Substitutions in a nanobody against a YafQ family toxin

The target is a type II toxin-antitoxin system YafQ family toxin from Agrilactobacillus fermenti: MIIKRANSFKRQYKKLKKSGYNMTLLDQAIAAVYYNDRPILKKLKDHPLRGKFNGDRELHIQGDWLLRYNIDADRLTLLLLATGTHRNVLGIE

The starting nanobody, numbered sequentially along its chain, is: QVQLQESGGGLVQAGGSLRLSCAASGNTSSINISGWYRQAPGKEREFVAGIYSAGTYYADSVKGRFTISRDNAKNTVYLQMNSLKPEDTAVYYCAALSIEEVREYWGQGTQVTVSS

Structure prediction before any mutation:
């Protein structure tokens, strides 16, 4: 499976790293998605999104920290879309 | 860049054991995920085992027989293969993934042959 990053994800990743977030937690969540580790994904409350993000999934890294991603099964591609607070990942809610 | 070198392959009788090693060199600090894949003649490369900071993963065909482990001081990942079967015969490849760089590194492979 190939990993690709949206431009928004790249920017948000760098911002979190500079702000001193524990990026190991994000990398662990991404690895769990990559391996389809169902017990860990359940623990992280991985679930599908609806509405304008229909087709995407999100999981909770810790507290208000989310990862939004998509898996294109036809292209065997994991697309990392956004990470950060609910506001950064899903917009103003 | 990262270079991966496998070792420990060879010929072994069914029921026997082998331990594969994957030594990583170069700029290894960005590697998040390490693993083993194998390719038998005429077949596609398949996942065998993976390791990252929070856990280990195994293909169903090797669960209970194979164990992946890591020695961080030596930058080396191991695959302990027990109760080997002729169907385990393949070239075994070590792989490493950097999530930040979105880059995969592969070794050149080591042959494992299991005779009946």
């Amino acid at each position: 499976m190939i990993i690709k990053r949206a431009n928004s994800f790249k920017r948000q990743y760098k911002k979190l790293k500079k702000s001193g977030y524990n990026m190991t937690l994000l990398d662990q969540a991404i690895a769990a998605v990559y391996y389809n580790d169902r017990p860990i994904l359940k623990k992280l409350k991985d679930h599908p999104l609806r509405g304008k993000f229909n087709g995407d999934r999100e999981l909770h890294i810790q507290g208000d920290w989310l990862l939004r991603y998509n898996i294109d099964a036809d292209r065997l591609t994991l697309l990392l879309l956004a990470t950060g607070t609910h506001r950064n990942v899903l917009g103003i809610e | 860049q990262v270079q991966l070198q496998e070792s420990g392959g060879g010929l072994v009788q069914a029921g026997g054991s082998l331990r594969l090693s994957c030594a990583a060199s170069g700029n290894t600090s960005s590697i998040n995920i390490s693993g083993w894949y194998r390719q038998a003649p005429g077949k596609e490369r398949e996942f065998v085992a993976g390791i990252y900071s929070a856990g280990t993963y195994y293909a169903d065909s090797v669960k209970g027989r194979f164990t992946i482990s890591r020695d961080n001081a030596k930058n080396t990942v191991y695959l302990q293969m027990n109760s080997l079967k002729p169907e385990d015969t393949a070239v075994y490849y070590c792989a490493a993934l950097s999530i930040e760089e979105v880059r995969e590194y592969w070794g050149q492979g080591t042959q494992v042959t299991v005779s009946s």

All structures and effects described here come from computation rather than experiment.

What does S53L do in CDR2, where the binder's Ser53 hydrogen-bonds to the target's Gln28? The design scores below the starting nanobody and has no reliable pose. Leucine is bulkier and lacks a hydroxyl, so losing the hydrogen bond is a likely cause.

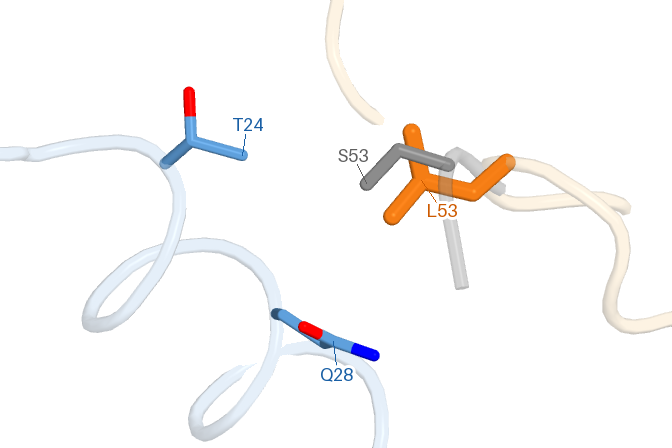
S53L is shown near the target's Thr24 and Gln28, with the old side chain gray, the new one orange and target residues blue. Each close-up shows one of several predicted models, with close polar atoms joined by dashes; the description keeps to bonds found in a majority of the models.

How do N32L, I99L and E100Q fare together? Asn32 in CDR1 hydrogen-bonds to the target's Asp27. In CDR3, Ile99 lies against the target's Asp27 and Ile30, while Glu100 pairs with its Lys17, touches Tyr13 and bonds through the backbone to Arg5. Predicted affinity decreases, and the binding mode is uncertain. Removing a hydrogen-bond donor and a complementary charge could each be costly, but the effects cannot be separated.

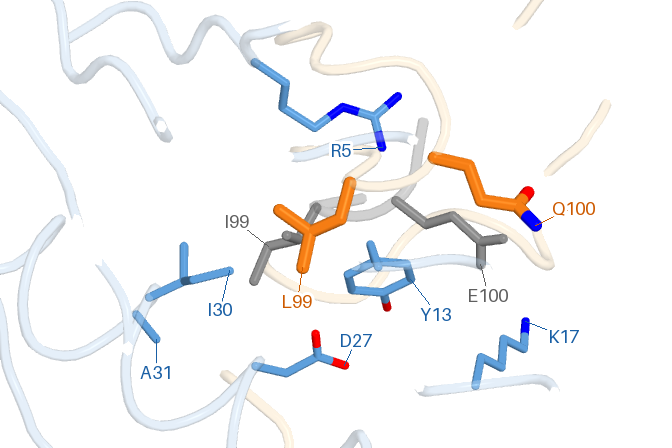
I99L and E100Q appear with the target's Arg5, Tyr13, Lys17, Asp27 and Ile30.

What about I33L with I99V? Ile33 in CDR1 rests on the target's Ala31, Tyr34 and Tyr35, and Ile99 on its Asp27 and Ile30. This design scores below the start, with no dependable placement. Both side chains stay hydrophobic, suggesting that shape matters at one or both sites.

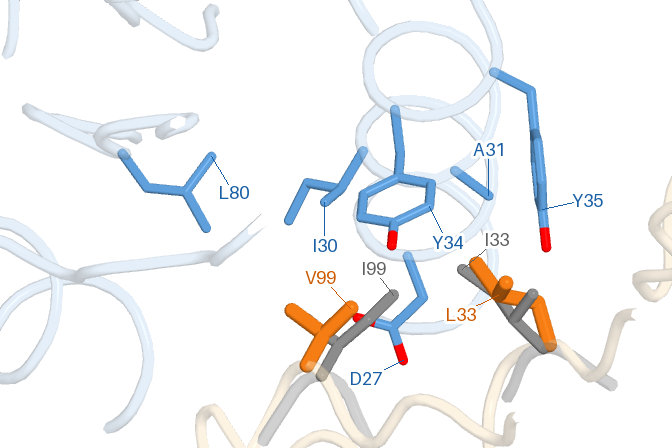
I33L and I99V are drawn with the target's Asp27, Ile30, Ala31, Tyr34 and Tyr35.

What follows from Y57F, given that Tyr57 in CDR2 contacts the target's Tyr35 and hydrogen-bonds to its Asp37? Predicted affinity increases, making this design the incumbent. Phe57 still touches both residues, and Ile99 gains contact with the target's Ala31. The hydroxyl seems dispensable, perhaps because the binder's Tyr52 now bonds to Asp37.

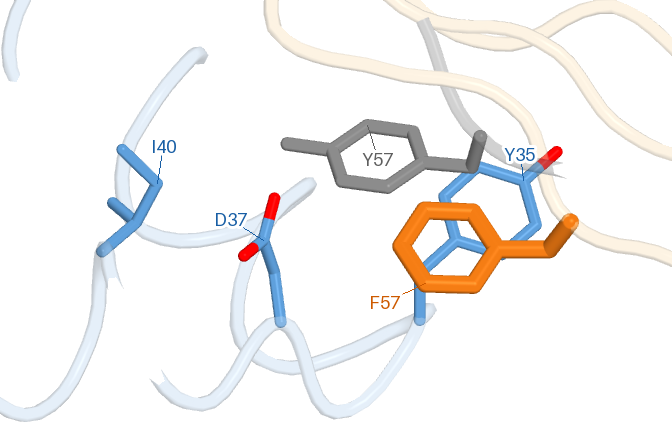
Y57F is shown beside the target's Tyr35, Asp37 and Ile40.

What happens when I33F replaces the isoleucine lying on the target's Ala31, Tyr34 and Tyr35? The design scores far below the incumbent and cannot be placed reliably. The ring may be too large for the space available in this background.

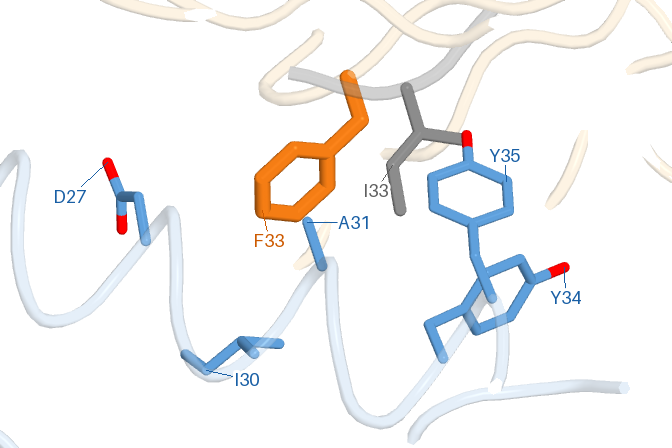
I33F appears with the target's Ala31, Tyr34 and Tyr35.

How do Y52I and E101A compare? Tyr52 in CDR2 covers the target's Ala31, Ala32 and Tyr35 and bonds to its Asp37, while Glu101 in CDR3 only grazes the target's Arg5. Predicted affinity is much lower, with no clear pose. Losing the broad ring and its hydroxyl is the likelier cause, though neither substitution is tested alone.

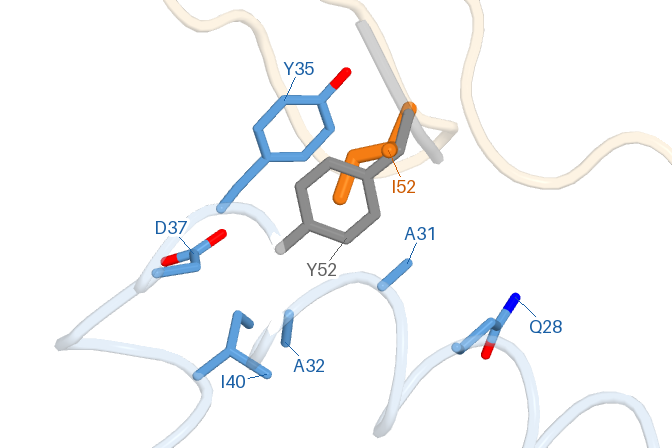
Y52I, laid onto the incumbent's pose, is shown with the target's Ala31, Ala32, Tyr35 and Asp37.

What is the effect of G50N, I51F and L97G? In CDR2, Gly50 brushes the target's Tyr35 and the Ile51 backbone bonds to it, while Leu97 in CDR3 contacts the target's Ile3 and Tyr34. The combination scores far below the incumbent, and its pose is unresolved. Added bulk may crowd Tyr35, or glycine may leave a gap over Tyr34.

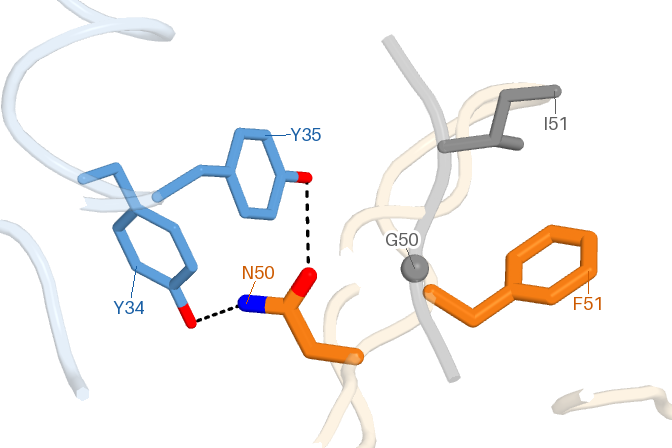
G50N and I51F are drawn near the target's Tyr34 and Tyr35.

What does F57L do to the binder's contact with the target's Tyr35 and Asp37? Predicted affinity is essentially unchanged, and the incumbent keeps Phe57. Leucine reaches the same residues, so an aromatic ring appears unnecessary here.

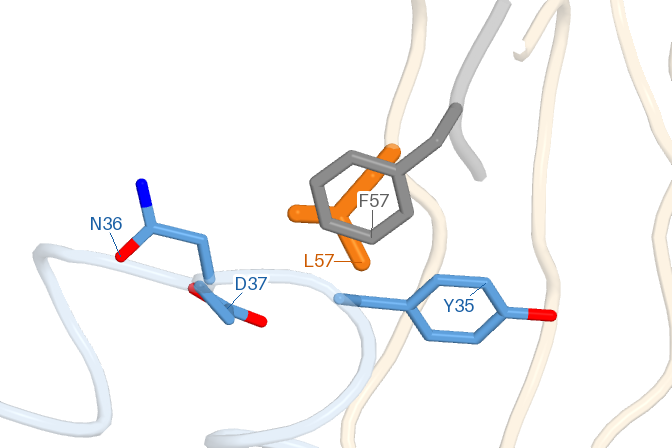
F57L appears beside the target's Tyr35, Asn36 and Asp37.

How does CDR2 respond to I51D, Y52F and F57P? Ile51 bonds through its backbone to the target's Tyr35, while Tyr52 and Phe57 both contact Tyr35 and Asp37, with Tyr52 hydrogen-bonding to the latter. Predicted affinity decreases, and no trustworthy pose emerges. The new charge, the missing hydroxyl or proline's constrained backbone could each be responsible.

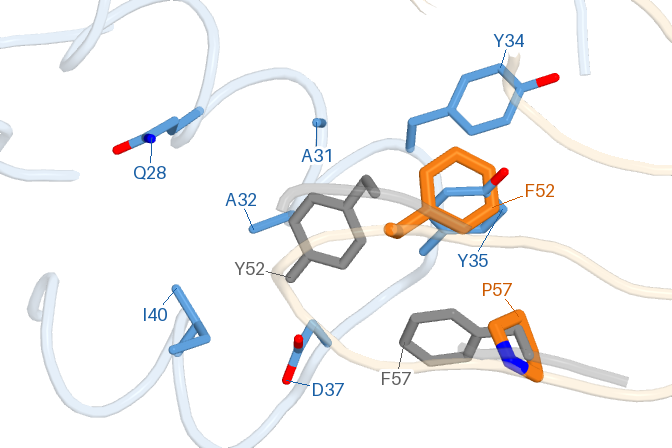
Y52F and F57P, laid onto the incumbent's pose, are shown with the target's Ala31, Ala32, Tyr35 and Asp37.

What comes of A54S with I99L? Ala54 in CDR2 touches the target's Ile40, and Ile99 sits on its Asp27, Ile30 and Ala31. The design scores far below the incumbent, without a settled pose. Every design replacing Ile99 has lost ground, hinting that its shape suits this helix, although each also carries other substitutions.

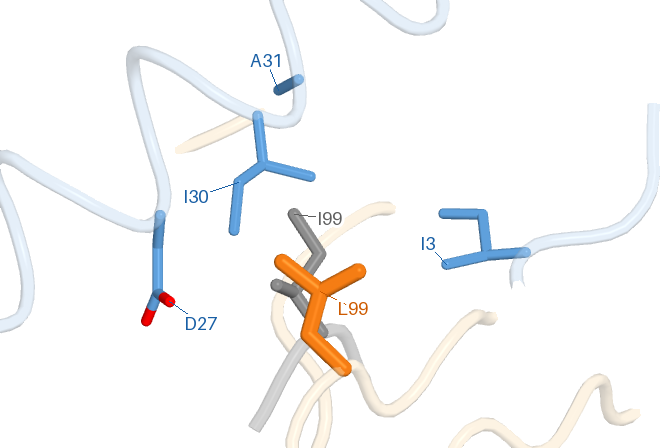
I99L is drawn with the target's Ile3, Asp27, Ile30 and Ala31.

What does V102A do in CDR3, where Val102 meets the target's Ile3 and Arg5? Predicted affinity is higher, and Ala102 joins the incumbent. Alanine keeps both contacts. A smaller side chain may sit more easily against this strand, though the contacts alone do not explain the gain.

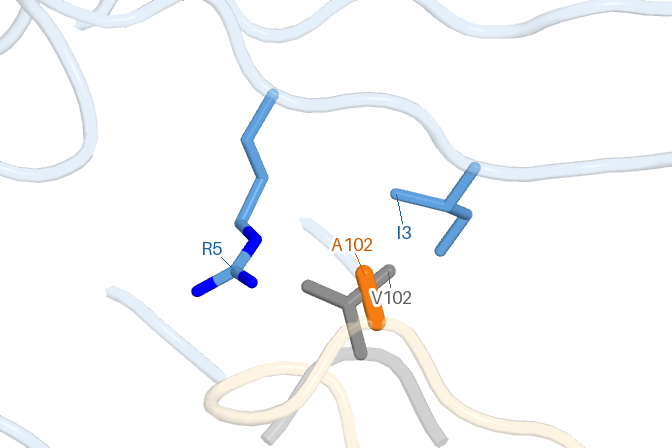
V102A appears with the target's Ile3 and Arg5.

With Ala102 in place, how does I33F fare, Ile33 still resting on the target's Ala31, Tyr34 and Tyr35? It again scores far below the incumbent and lacks a credible pose. Trimming position 102 apparently does nothing to accommodate the ring.

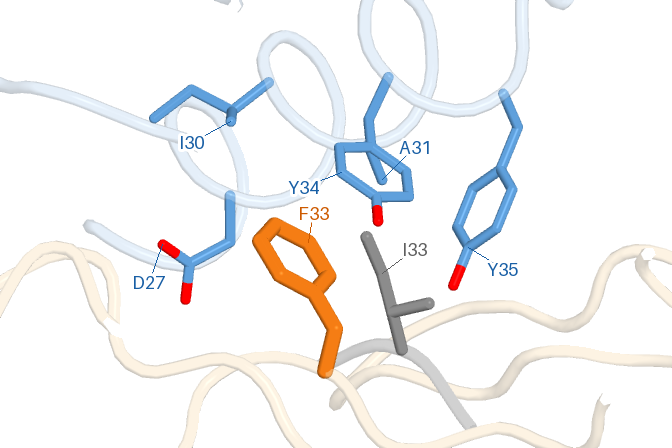
I33F is shown against the target's Ala31, Tyr34 and Tyr35.

What results from L97V, given that Leu97 touches the target's Ile3 and Tyr34? The design scores above the incumbent and replaces it. Val97 keeps Tyr34 but no longer reaches Ile3, and the binder's Tyr37 loses a hydrogen bond to Tyr34. These losses do not explain the gain, but the shorter side chain may relieve crowding.

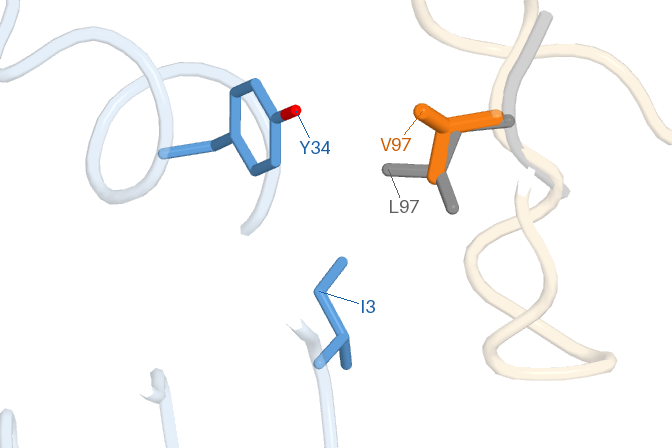
L97V is drawn beside the target's Ile3 and Tyr34.

What happens with S53G, where Ser53 both touches and hydrogen-bonds to the target's Gln28? Predicted affinity decreases sharply. Gly53 makes no lasting contact, and Ile99 loses the target's Ala31. Since leucine also scores below serine, the small hydrogen-bonding side chain probably matters.

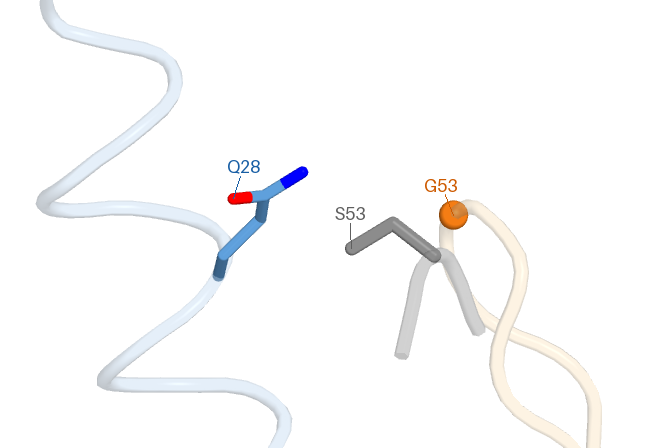
S53G appears near the target's Gln28.

How do I33F, G55N and R103K fare together? Ile33 contacts the target's Ala31, Tyr34 and Tyr35, whereas Gly55 in CDR2 and Arg103 in CDR3 have no stable contacts. Predicted affinity increases, and all three enter the incumbent. Phe33 keeps isoleucine's partners, Asn55 grazes the target's Ile40, and Lys103 stays off the interface. The binder's Glu104 now touches and bonds to Tyr34, Tyr52 gains the target's Gln28, and Ile99 loses Ala31. Val97, absent from the earlier I33F designs, may leave room for the ring beside Tyr34, but the accompanying substitutions could also account for the reversal.

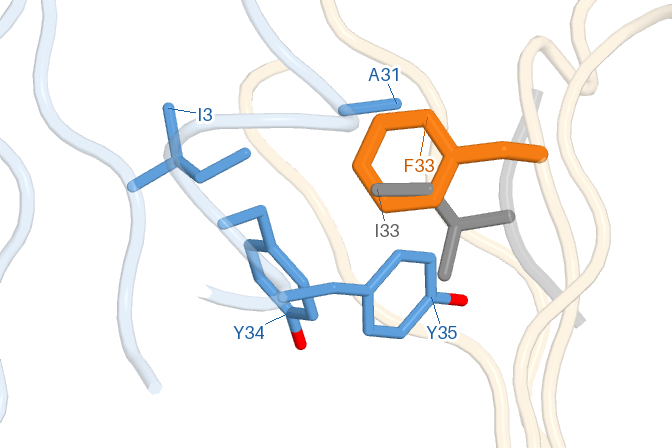
I33F is shown with the target's Ile3, Ala31, Tyr34 and Tyr35.

What do F57K and E104V do, given that Phe57 lies against the target's Tyr35 and Asp37 and Glu104 in CDR3 bonds to its Tyr34? The design scores above the incumbent and succeeds it. Lys57 keeps contact with Tyr35 and hydrogen-bonds to the backbone of the target's Tyr35 and Asn36. Val104 only skims the target's Met1 and Tyr34, and Tyr52 gains contact with Asp37. Lysine's amine may suit the exposed carbonyls at this helix end, though its contribution is not isolated.

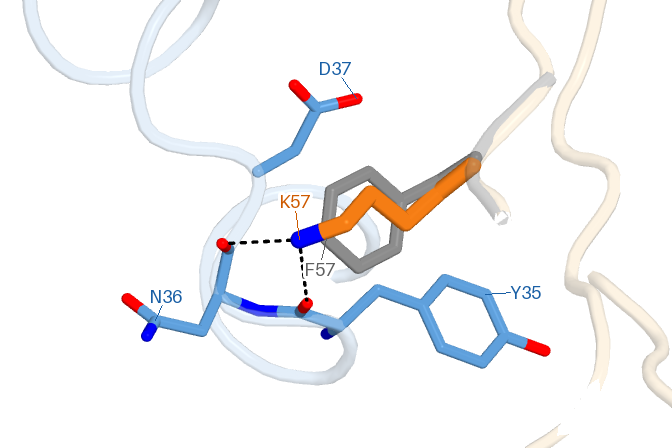
F57K appears with the target's Tyr35, Asn36 and Asp37.

The best design carries I33F, G55N, F57K in place of the original Tyr57, L97V, V102A, R103K and E104V. It has a confidently modelled interface and far higher predicted affinity than the start: QVQLQESGGGLVQAGGSLRLSCAASGNTSSINFSGWYRQAPGKEREFVAGIYSANTKYADSVKGRFTISRDNAKNTVYLQMNSLKPEDTAVYYCAAVSIEEAKVYWGQGTQVTVSS

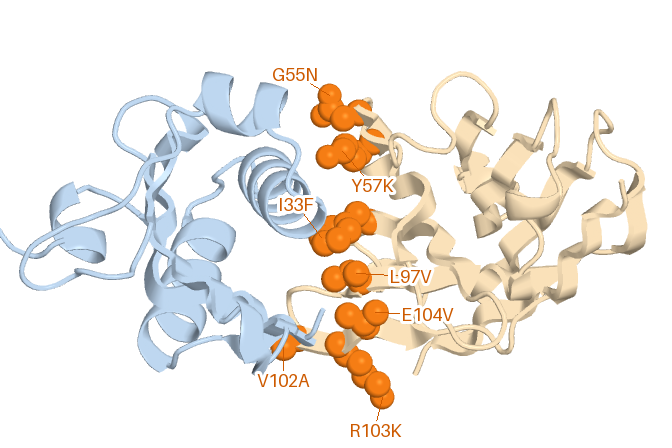
The final complex shows the target in pale blue and the binder in pale orange, with side chains that differ from the start as orange spheres.

The predictions favor hydrophobic cover over the target's Ala31, Tyr34 and Tyr35, supplied by the binder's Phe33, Phe47, Tyr52 and Val97, with Ile99 against the target's Asp27 and Ile30. Around this patch, the favored design keeps polar partners: Asn32 for the target's Asp27, Ser53 for Gln28, Tyr52 for Asp37 and Glu100 for Lys17. The backbone of the binder's residues 99 and 100 bonds to the target's Arg5. Compact nonpolar side chains are preferred at 97 and 102, while 57 accepts phenylalanine, leucine or a lysine that reaches the target's backbone.

The predictions argue against replacing Ser53 and against phenylalanine at 33 in the backgrounds that retain Leu97. Less certainly, because these substitutions come only in groups, they disfavor altering Tyr52, Ile99 or Glu100, enlarging positions 50 and 51, or cutting 97 back to glycine.